# Tuning an antibody against the microcephalin BRCT domain

Target, the BRCT domain of human microcephalin: YRGTLFADQPAMFVSPASSPPVAKLCELVHLCGGRVSQVPRQASIVIGPYSGKKKATVKYLSEKWVLDSITQHKVCAPENYLL

Starting antibody Fv: VH: QVQLVQSGAEVKKPGSSVKVSCKASGGSFSDSTISWVRQAPGQGLEYLGYILIFVDYTRYNQKFKGRVTITADKSTSTAYMELSSLRSEDTAVYYCARLPLIIIGGHPEEYWGQGTMVTVSS VL: DVVMTQSPLSLPVTLGQPASISCRSSQSLLDSNGYNSLYWFQQRPGQSPRRLIYKASNRDSGVPDRFSGSGSGTDFTLKISRVEAEDVGVYYCMQGLYYPTTFGQGTKLEIK

The two are predicted to dock like this:
């Protein structure tokens, strides 16, 4: 059984440099109904450190956005987690 | 069936530290958040912080910044809360509460430990 | 921190009569999904707290239907339609929208 917390969210790319480690963070996103993109160009949300060129149409968020949303059982406002 | 069993009562001197344990049985330990709440005698509830066990992510009430440490040991299914630099005002019953990550039936079921009395006196 | 204010703080009630407890928050608790992140807890004498109501109006499993929650935004109410002897205890509201999680002062319900 998977949750629905992130079901309405666009695909996310999780940085390989994320803390917690990328594999665990992706598993949390999946468990909570989210989708993970394997490449940043297909994602509207990028989680964690990102050294590539940033696009104005993509949100670049701290890992805390995912973690706090899960622990609070609500999708936290992305504006508070911008990198 | 989920149960949380906390360590026994403690009497501590001011300036020392206390570490309260919260052992979970039943259900998956790693797939939960453990929160810590305290209640001074005759007073209301006060939130300390939590740990999201799967990724070892902690968050603390800033009121206790620098004095509270929350940890978990997955191998023993036990969470810990350590409070340092104890003062008489820290005399309270300390509770752990478990909230599973996966929502079943609309909202996660919440489970509470029995409480641990910590008395700080000279 | 979000301040949660309960009223009354002491609530003597005749057995079988209704009871009503008010909780106000210093900020709106309505989240971006349209849910109010407001929770009610009961603490019977000598026991751990027990959640009664989640997201303002939903009863937890095993909570009698005489308990109901209502309200939105900043103003919330817990009602007990007919108070029973087992309802004696302290009731707390809690907000879960803003960190840190905060509780009201508590309302002590007694049978008079």
């Amino acid at each position: 059984y998977r949750g629905t917390l992130f079901a309405d969210q666009p695909a996310m790319f999780v940085s390989p440099a994320s803390s917690p480690p990328v594999a665990k963070l992706c598993e949390l996103v999946h468990l909570c109904g989210g989708r993970v993109s394997q490449v940043p160009r297909q994602a509207s949300i990028v989680i964690g450190p990102y050294s590539g060129k940033k696009k104005a149409t993509v949100k670049y968020l701290s890992e805390k956005w995912v973690l706090d949303s899960i622990t609070q059982h609500k999708v936290c406002a992305p504006e508070n987690y911008l990198l | 069936q989920v149960q949380l069993v906390q360590s026994g009562a403690e009497v501590k001197k001011p300036g020392s530290s206390v570490k309260v344990s919260c052992k979970a049985s039943g259900g998956s330990f790693s797939d939960s958040t453990i929160s810590w709440v305290r209640q001074a005698p005759g007073q209301g509830l006060e939130y300390l912080g939590y740990i999201l066990i799967f990724v070892d992510y902690t968050r603390y009430n800033q009121k206790f910044k620098g004095r509270v440490t929350i940890t978990a040991d997955k191998s023993t299914s036990t969470a810990y809360m350590e409070l340092s630099s104890l003062r008489s005002e820290d005399t309270a019953v300390y509770y752990c509460a478990r909230l599973p990550l996966i929502i079943i039936g609309g909202h996660p079921e919440e489970y509470w430990g029995q409480g641990t009395m910590v008395t700080v006196s000279s | 921190d979000v301040v949660m204010t309960q009223s009354p703080l002491s609530l003597p009630v005749t057995l079988g009569q209704p009871a009503s407890i008010s909780c106000r928050s210093s900020q709106s608790l309505l989240d971006s999904n349209g849910y109010n992140s407001l929770y009610w807890f009961q603490q019977r004498p000598g026991q751990s707290p027990r959640r009664l109501i989640y997201k303002a109006s939903n009863r937890d499993s095993g909570v009698p239907d005489r308990f109901s929650g209502s309200g939105s935004g900043t103003d919330f109410t817990l009602k007990i339609s007919r108070v029973e002897a087992e309802d004696v205890g302290v009731y707390y509201c809690m907000q879960g929208l803003y960190y840190p999680t905060t509780f009201g002062q508590g309302t002590k319900l007694e049978i008079k």

Every structure and binding effect below is a computed prediction, plausible perhaps, but never measured.

## Round 1

The replacements were H:F54->D, H:P100->L and L:S32->L (H: and L: mark the heavy and light chains, each numbered sequentially; target residues have no prefix). H:F54, in CDR-H2, rested against K24, E27 and L28. H:P100 had no steady contact, and L:S32 grazed V75.

With this trio, predicted binding got far worse, and no reliable pose emerged. Putting a carboxylate beside acidic E27 and greasy L28 was a plausible cause.

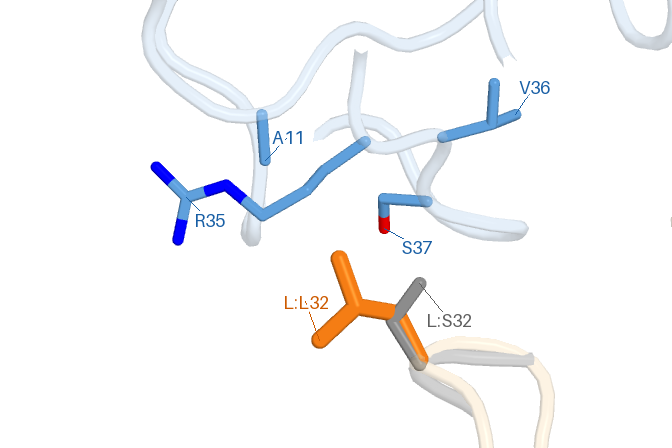
L:S32->L near A11, R35, V36 and S37, with the old binder laid onto the new pose (old side chain gray, new orange, target residues blue). Throughout, dashed lines are the polar contacts of just the one model drawn; the discussion ignores those that don't recur across predictions.

## Round 2

Next came H:P108->S, L:S32->G and L:G96->A. The original residues only brushed H73, V75 and Q72, respectively.

Recognition was expected to continue essentially unaltered, so the starting design remained the parent. The first two positions lost contact, while L:A96 skimmed Q72 and K74. Such glancing contacts apparently mattered little.

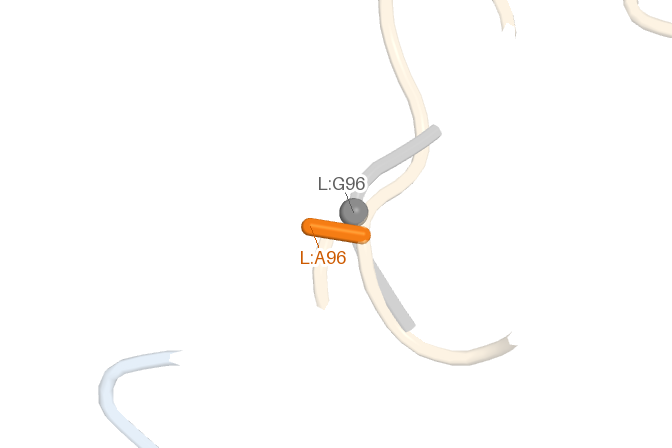
L:G96->A, with no target residue close enough to draw.

## Round 3

This round combined H:Y50->L, H:L99->H and H:I103->A. In CDR-H2, H:Y50 packed against T71 and hydrogen-bonded to it. In CDR-H3, H:L99 had no steady partner and H:I103 leaned on H73.

The combination greatly improved predicted binding and became the parent. H:L50 still met T71, without the hydrogen bond, H:H99 grazed H73, and H:A103 lost contact. Nearby, H:L52 reached I70 and H:Y57 reached T71, suggesting that the smaller leucine let its neighbors settle against the helix.

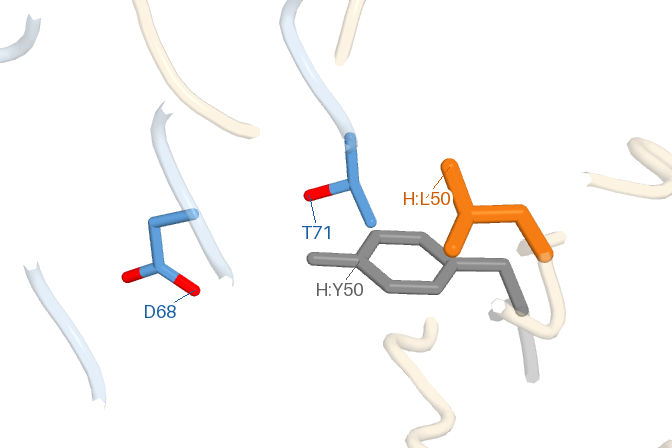
H:Y50->L beside D68 and T71.

## Round 4

H:L50->Y and H:H99->E changed the leucine on T71 and the histidine at the edge of H73.

This variant was predicted to lose much affinity. Both new side chains formed hydrogen bonds, H:Y50 to T71 and H:E99 to H73, but H:L52 left I70 and H:Y57 left T71. The lost packing may have outweighed the added bonds.

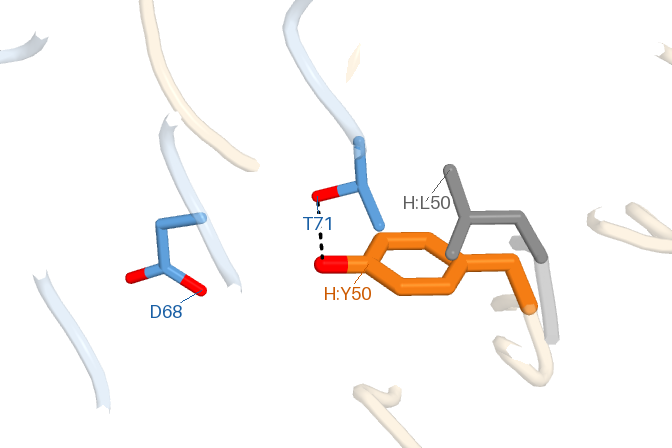
H:L50->Y beside D68 and T71.

## Round 5

H:L101->V came with L:L97->Q. H:L101 lightly touched L28, L31 and I70. L:L97, in CDR-L3, lay against K74 and hydrogen-bonded through its backbone to Q72 and K74.

The binder carrying both outperformed the parent in modelled binding and took its place. H:V101 packed against I70, while L:Q97 preserved the leucine's contacts. Valine's compact branching perhaps fitted better, though neither replacement was tested alone.

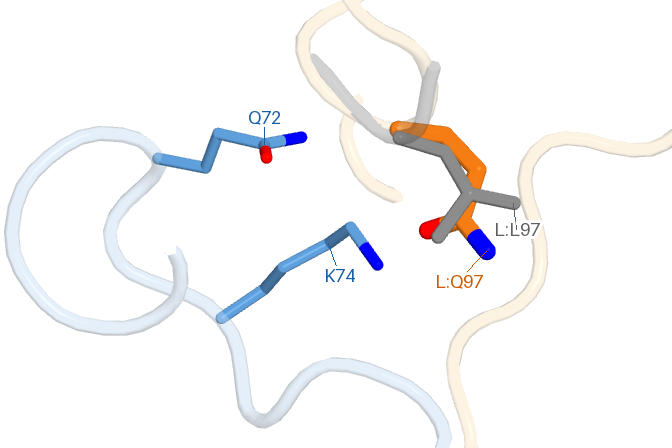
L:L97->Q beside Q72 and K74.

## Round 6

H:I102->V and H:H107->K altered CDR-H3 residues that sat against L31 and H73, respectively.

For this pair, computed binding stayed about where it was, and the parent was kept. H:V102 still covered L31, while H:K107 merely brushed Y1 and G3. A new backbone hydrogen bond between H:G106 and G3 may have offset the packing lost at H73.

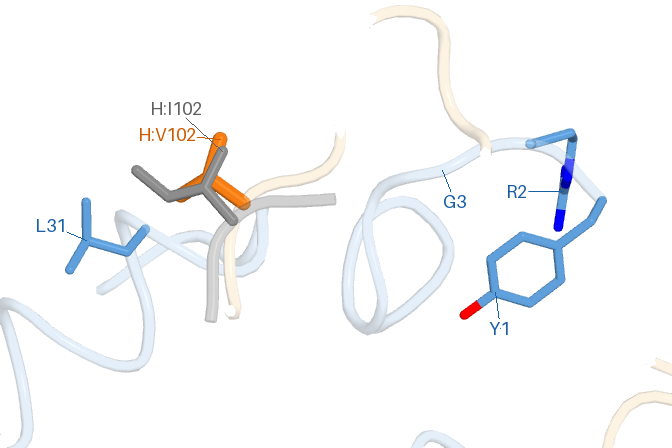
H:I102->V with Y1, R2, G3 and L31.

## Round 7

The next pair was H:P108->T and L:D31->E. H:P108 rested on H73, and L:D31, in CDR-L1, only just reached K74.

With these made, recognition was expected to improve slightly, and the variant became the parent. H:T108 kept H73, and L:E31 packed against K74, plausibly because the longer acid reached the lysine more easily. The backbones of H:A103 and H:G105 also gained hydrogen bonds to T4.

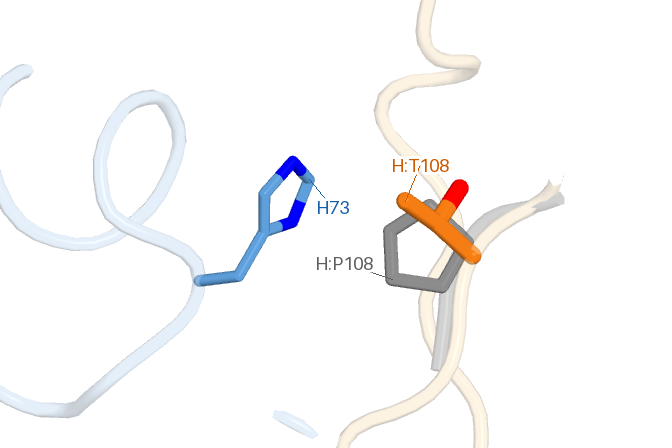
H:P108->T beside H73.

## Round 8

H:F54->L, H:I102->V and H:A103->P came together. H:F54 covered K24, E27 and L28, H:I102 now lay on Y1, and H:A103 shared a backbone hydrogen bond with T4.

These probably made no real difference to predicted binding and were dropped. H:L54 held E27 and L28, suggesting that a nonaromatic hydrophobe could serve. H:V102 met L31, and H:P103, which cannot donate a backbone hydrogen bond, packed against T4.

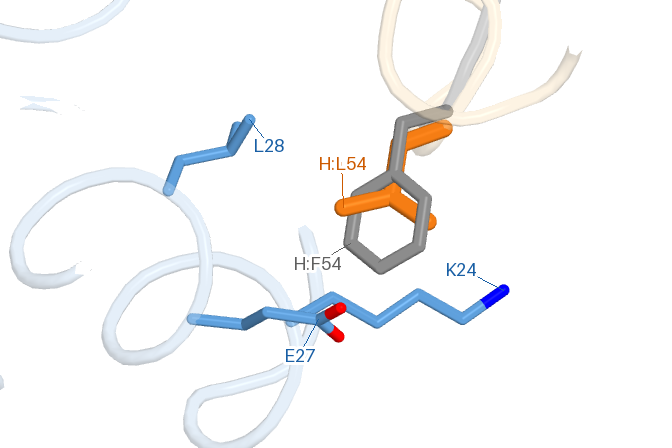
H:F54->L with K24, E27 and L28.

## Round 9

H:I104->V and L:S37->L involved peripheral residues. The isoleucine skimmed Y1 through T4, and the serine grazed K74.

The variant was predicted to keep roughly the parent's affinity and was not adopted. H:V104 skimmed the same stretch. L:L37 pressed against K74 as L:E31 lost that packing, apparently an even trade.

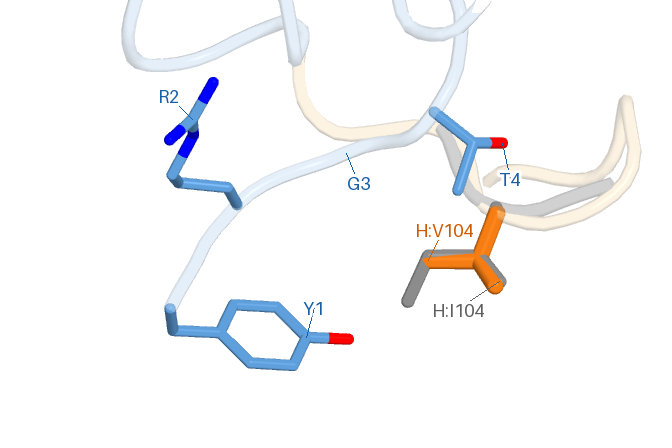
H:I104->V with Y1, R2, G3 and T4.

## Round 10

H:L50->Y and H:V101->L enlarged the side chains resting on T71 and I70.

This binder fell far below the parent in modelled binding. H:Y50 hydrogen-bonded to T71 and Q72, while H:R59 lost its bonds to both. H:L101 only brushed L28, L31 and I70. Extra bulk seemed to fit poorly here, echoing round 4.

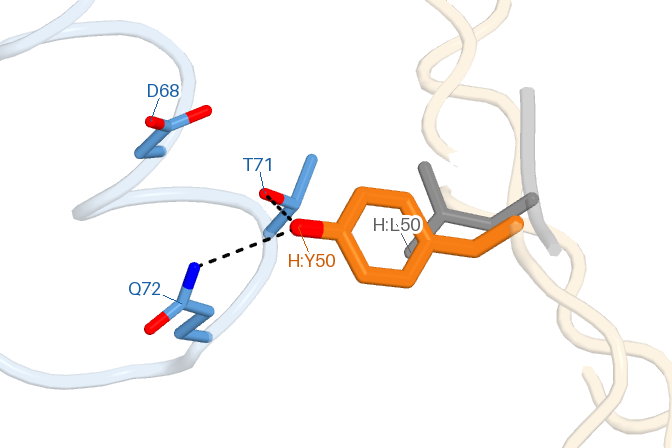
H:L50->Y with D68, T71 and Q72.

## Round 11

This round tried H:Y57->W, H:R59->E and H:A103->S. H:Y57 lay on L67 and hydrogen-bonded to D68. H:R59 formed a salt bridge with D68 and hydrogen bonds to T71 and Q72, while H:A103 bonded to the T4 backbone.

Predicted binding stayed about level, leaving the parent in place. H:W57 covered L67 and T71, H:E59 had no steady contact, and H:S103 made only faint ones. Tryptophan's broader ring may have compensated for the lost polar contacts.

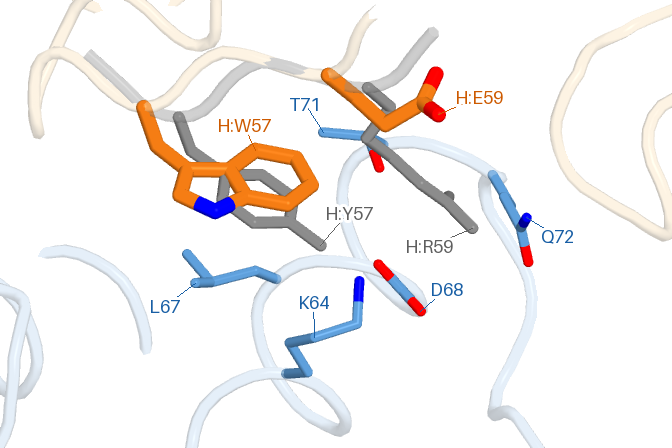
H:Y57->W and H:R59->E with K64, L67, D68, T71 and Q72.

## Round 12

H:F54->H and H:Y57->E changed two aromatic residues, one on K24, E27 and L28, the other on L67 and D68.

With both made, recognition was expected to deteriorate sharply. H:H54 kept its neighbors and added a hydrogen bond to E27. H:E57 still touched L67 but no longer bonded to D68, and H:R59 lost its bonds to T71 and Q72. Polar groups probably suited these leucine surfaces poorly, and D68 may have repelled the glutamate.

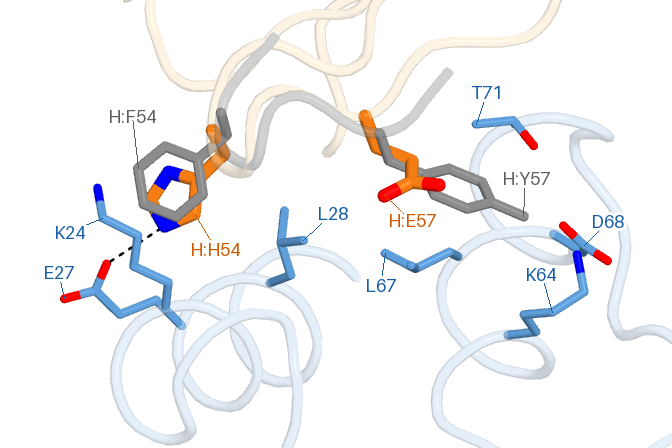
H:F54->H and H:Y57->E with K24, E27, L28, K64, L67, D68 and T71.

## Round 13

H:R59->L was paired with H:G105->F. The arginine engaged D68, T71 and Q72, and the glycine's backbone bonded to T4.

The pair severely impaired predicted binding. H:L59 only grazed T71 and Q72. H:F105 spread over G3, T4, L5, L31 and C32, but other CDR-H3 contacts with I70, T4 and H73 disappeared. Since round 11 had tolerated losing the arginine, the bulky ring may have disturbed the loop, though either replacement could have contributed.

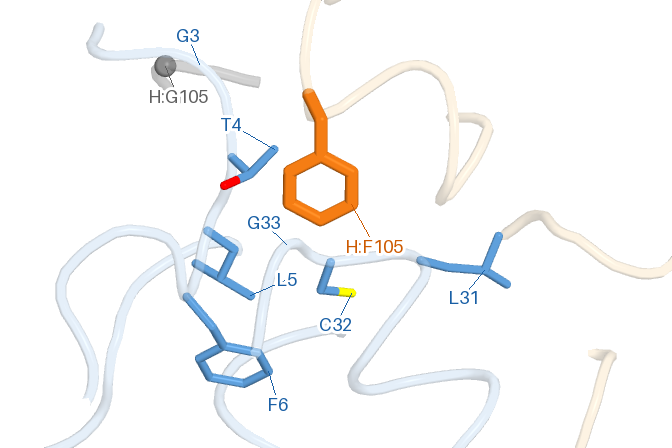
H:G105->F near G3, T4, L5, L31 and C32, with the old binder laid onto the new pose.

## Round 14

H:F54->I and L:Q97->M replaced the ring on K24, E27 and L28 and the glutamine bonded to Q72 and K74.

The variant was expected to keep about the same affinity, and the parent stayed. H:I54 packed against K24 and L28. L:M97 lost the side-chain hydrogen bond to K74 but retained the packing and backbone bonds, which apparently sufficed.

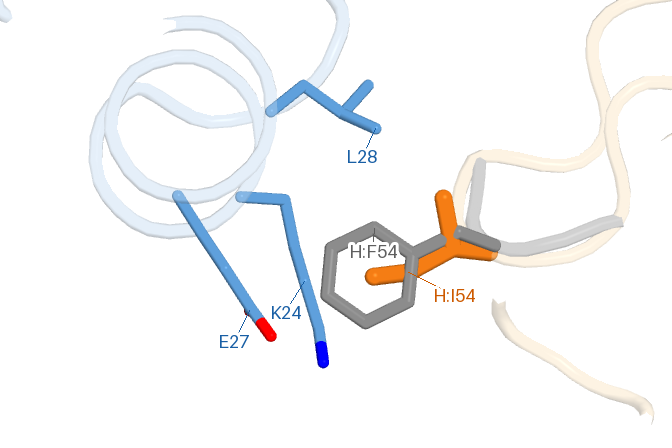
H:F54->I with K24, E27 and L28.

## Round 15

Here the replacements were H:L52->P, L:E31->Y and L:K55->Y. H:L52 covered I70 and T71, L:E31 lay against K74, and L:K55, in CDR-L2, bonded to the H73 backbone.

This binder underperformed the parent in computed binding by a wide margin. L:Y31 reached V75 through P78, and L:Y55 added packing on H73 and K74. However, the pose shifted, with H:P52 losing I70 and H:F54 losing K24 and E27. The light chain's gains seemingly could not repay the disruption of CDR-H2.

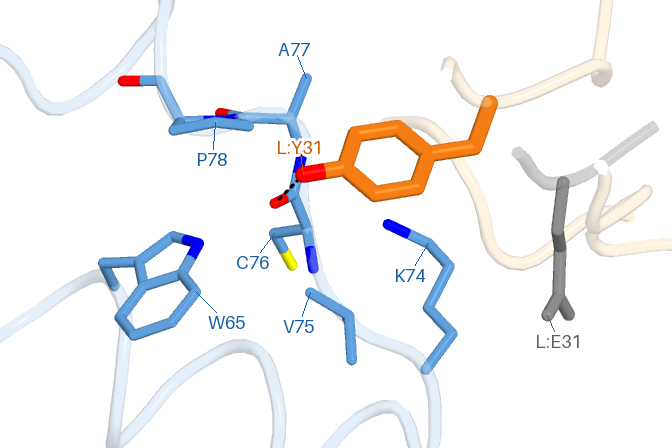
L:E31->Y with W65 and K74 through P78.

## Round 16

H:R59->K and H:I102->M changed the arginine engaging D68, T71 and Q72 and the isoleucine on Y1.

Predicted binding stayed roughly where it was, so the parent was retained. H:K59 kept only the D68 salt bridge, and H:M102 moved to T4. New packing by H:Y57 on T71 and H:V101 on L31 perhaps balanced the lost hydrogen bonds.

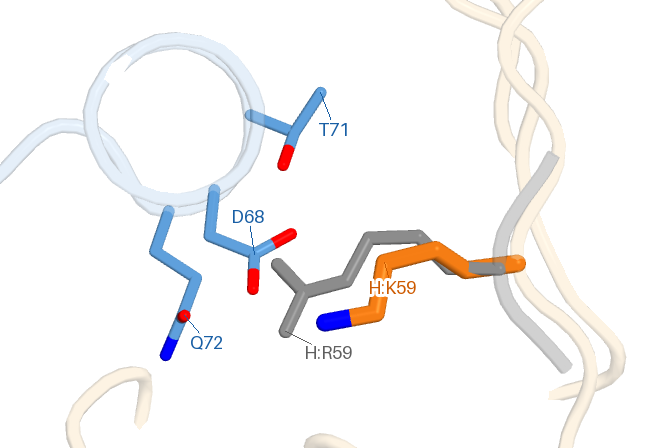
H:R59->K with D68, T71 and Q72.

## What this target wants

The best design came from round 7 and was predicted to bind far better than the start. It carried H:Y50->L, H:L99->H, H:L101->V, H:I103->A, H:P108->T, L:D31->E and L:L97->Q.

Final sequence: VH: QVQLVQSGAEVKKPGSSVKVSCKASGGSFSDSTISWVRQAPGQGLEYLGLILIFVDYTRYNQKFKGRVTITADKSTSTAYMELSSLRSEDTAVYYCARHPVIAIGGHTEEYWGQGTMVTVSS VL: DVVMTQSPLSLPVTLGQPASISCRSSQSLLESNGYNSLYWFQQRPGQSPRRLIYKASNRDSGVPDRFSGSGSGTDFTLKISRVEAEDVGVYYCMQGQYYPTTFGQGTKLEIK

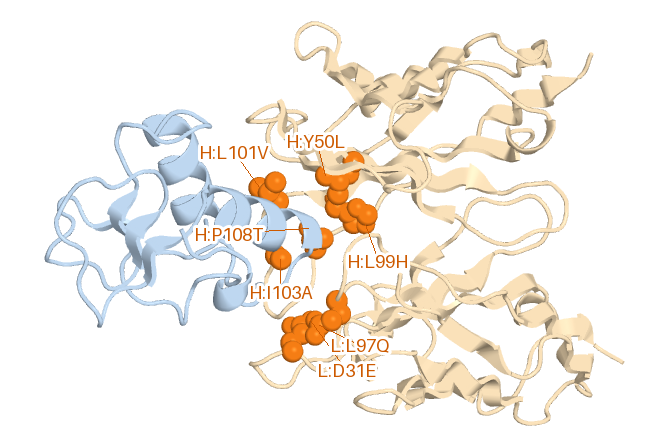
The final complex, with the target pale blue, the binder pale orange and side chains that differ from the start as orange spheres.

Replacements always came in groups, so preferences at single positions are inferences. The predictions favor compact hydrophobes against I70 and T71: leucine at H:50 and H:52, and valine at H:101. They also favor a hydrophobe at H:54 against L28 (phenylalanine, leucine or isoleucine), beside the unchanged H:V55, and tyrosine or tryptophan at H:57 over L67.

Around that core, they favor glutamate at L:31 near K74, backbone hydrogen bonds from CDR-L3 to Q72 and K74, and small residues at H:103 and H:105 beside T4. Arginine or lysine at H:59 can pair with D68, although that bridge was not always needed.

The predictions argue against tyrosine at H:50, proline at H:52, polar residues at H:54, an acid at H:57 and bulk at H:105. Above all, they disfavor adding hydrogen bonds or peripheral contacts at the expense of close hydrophobic packing on the helices.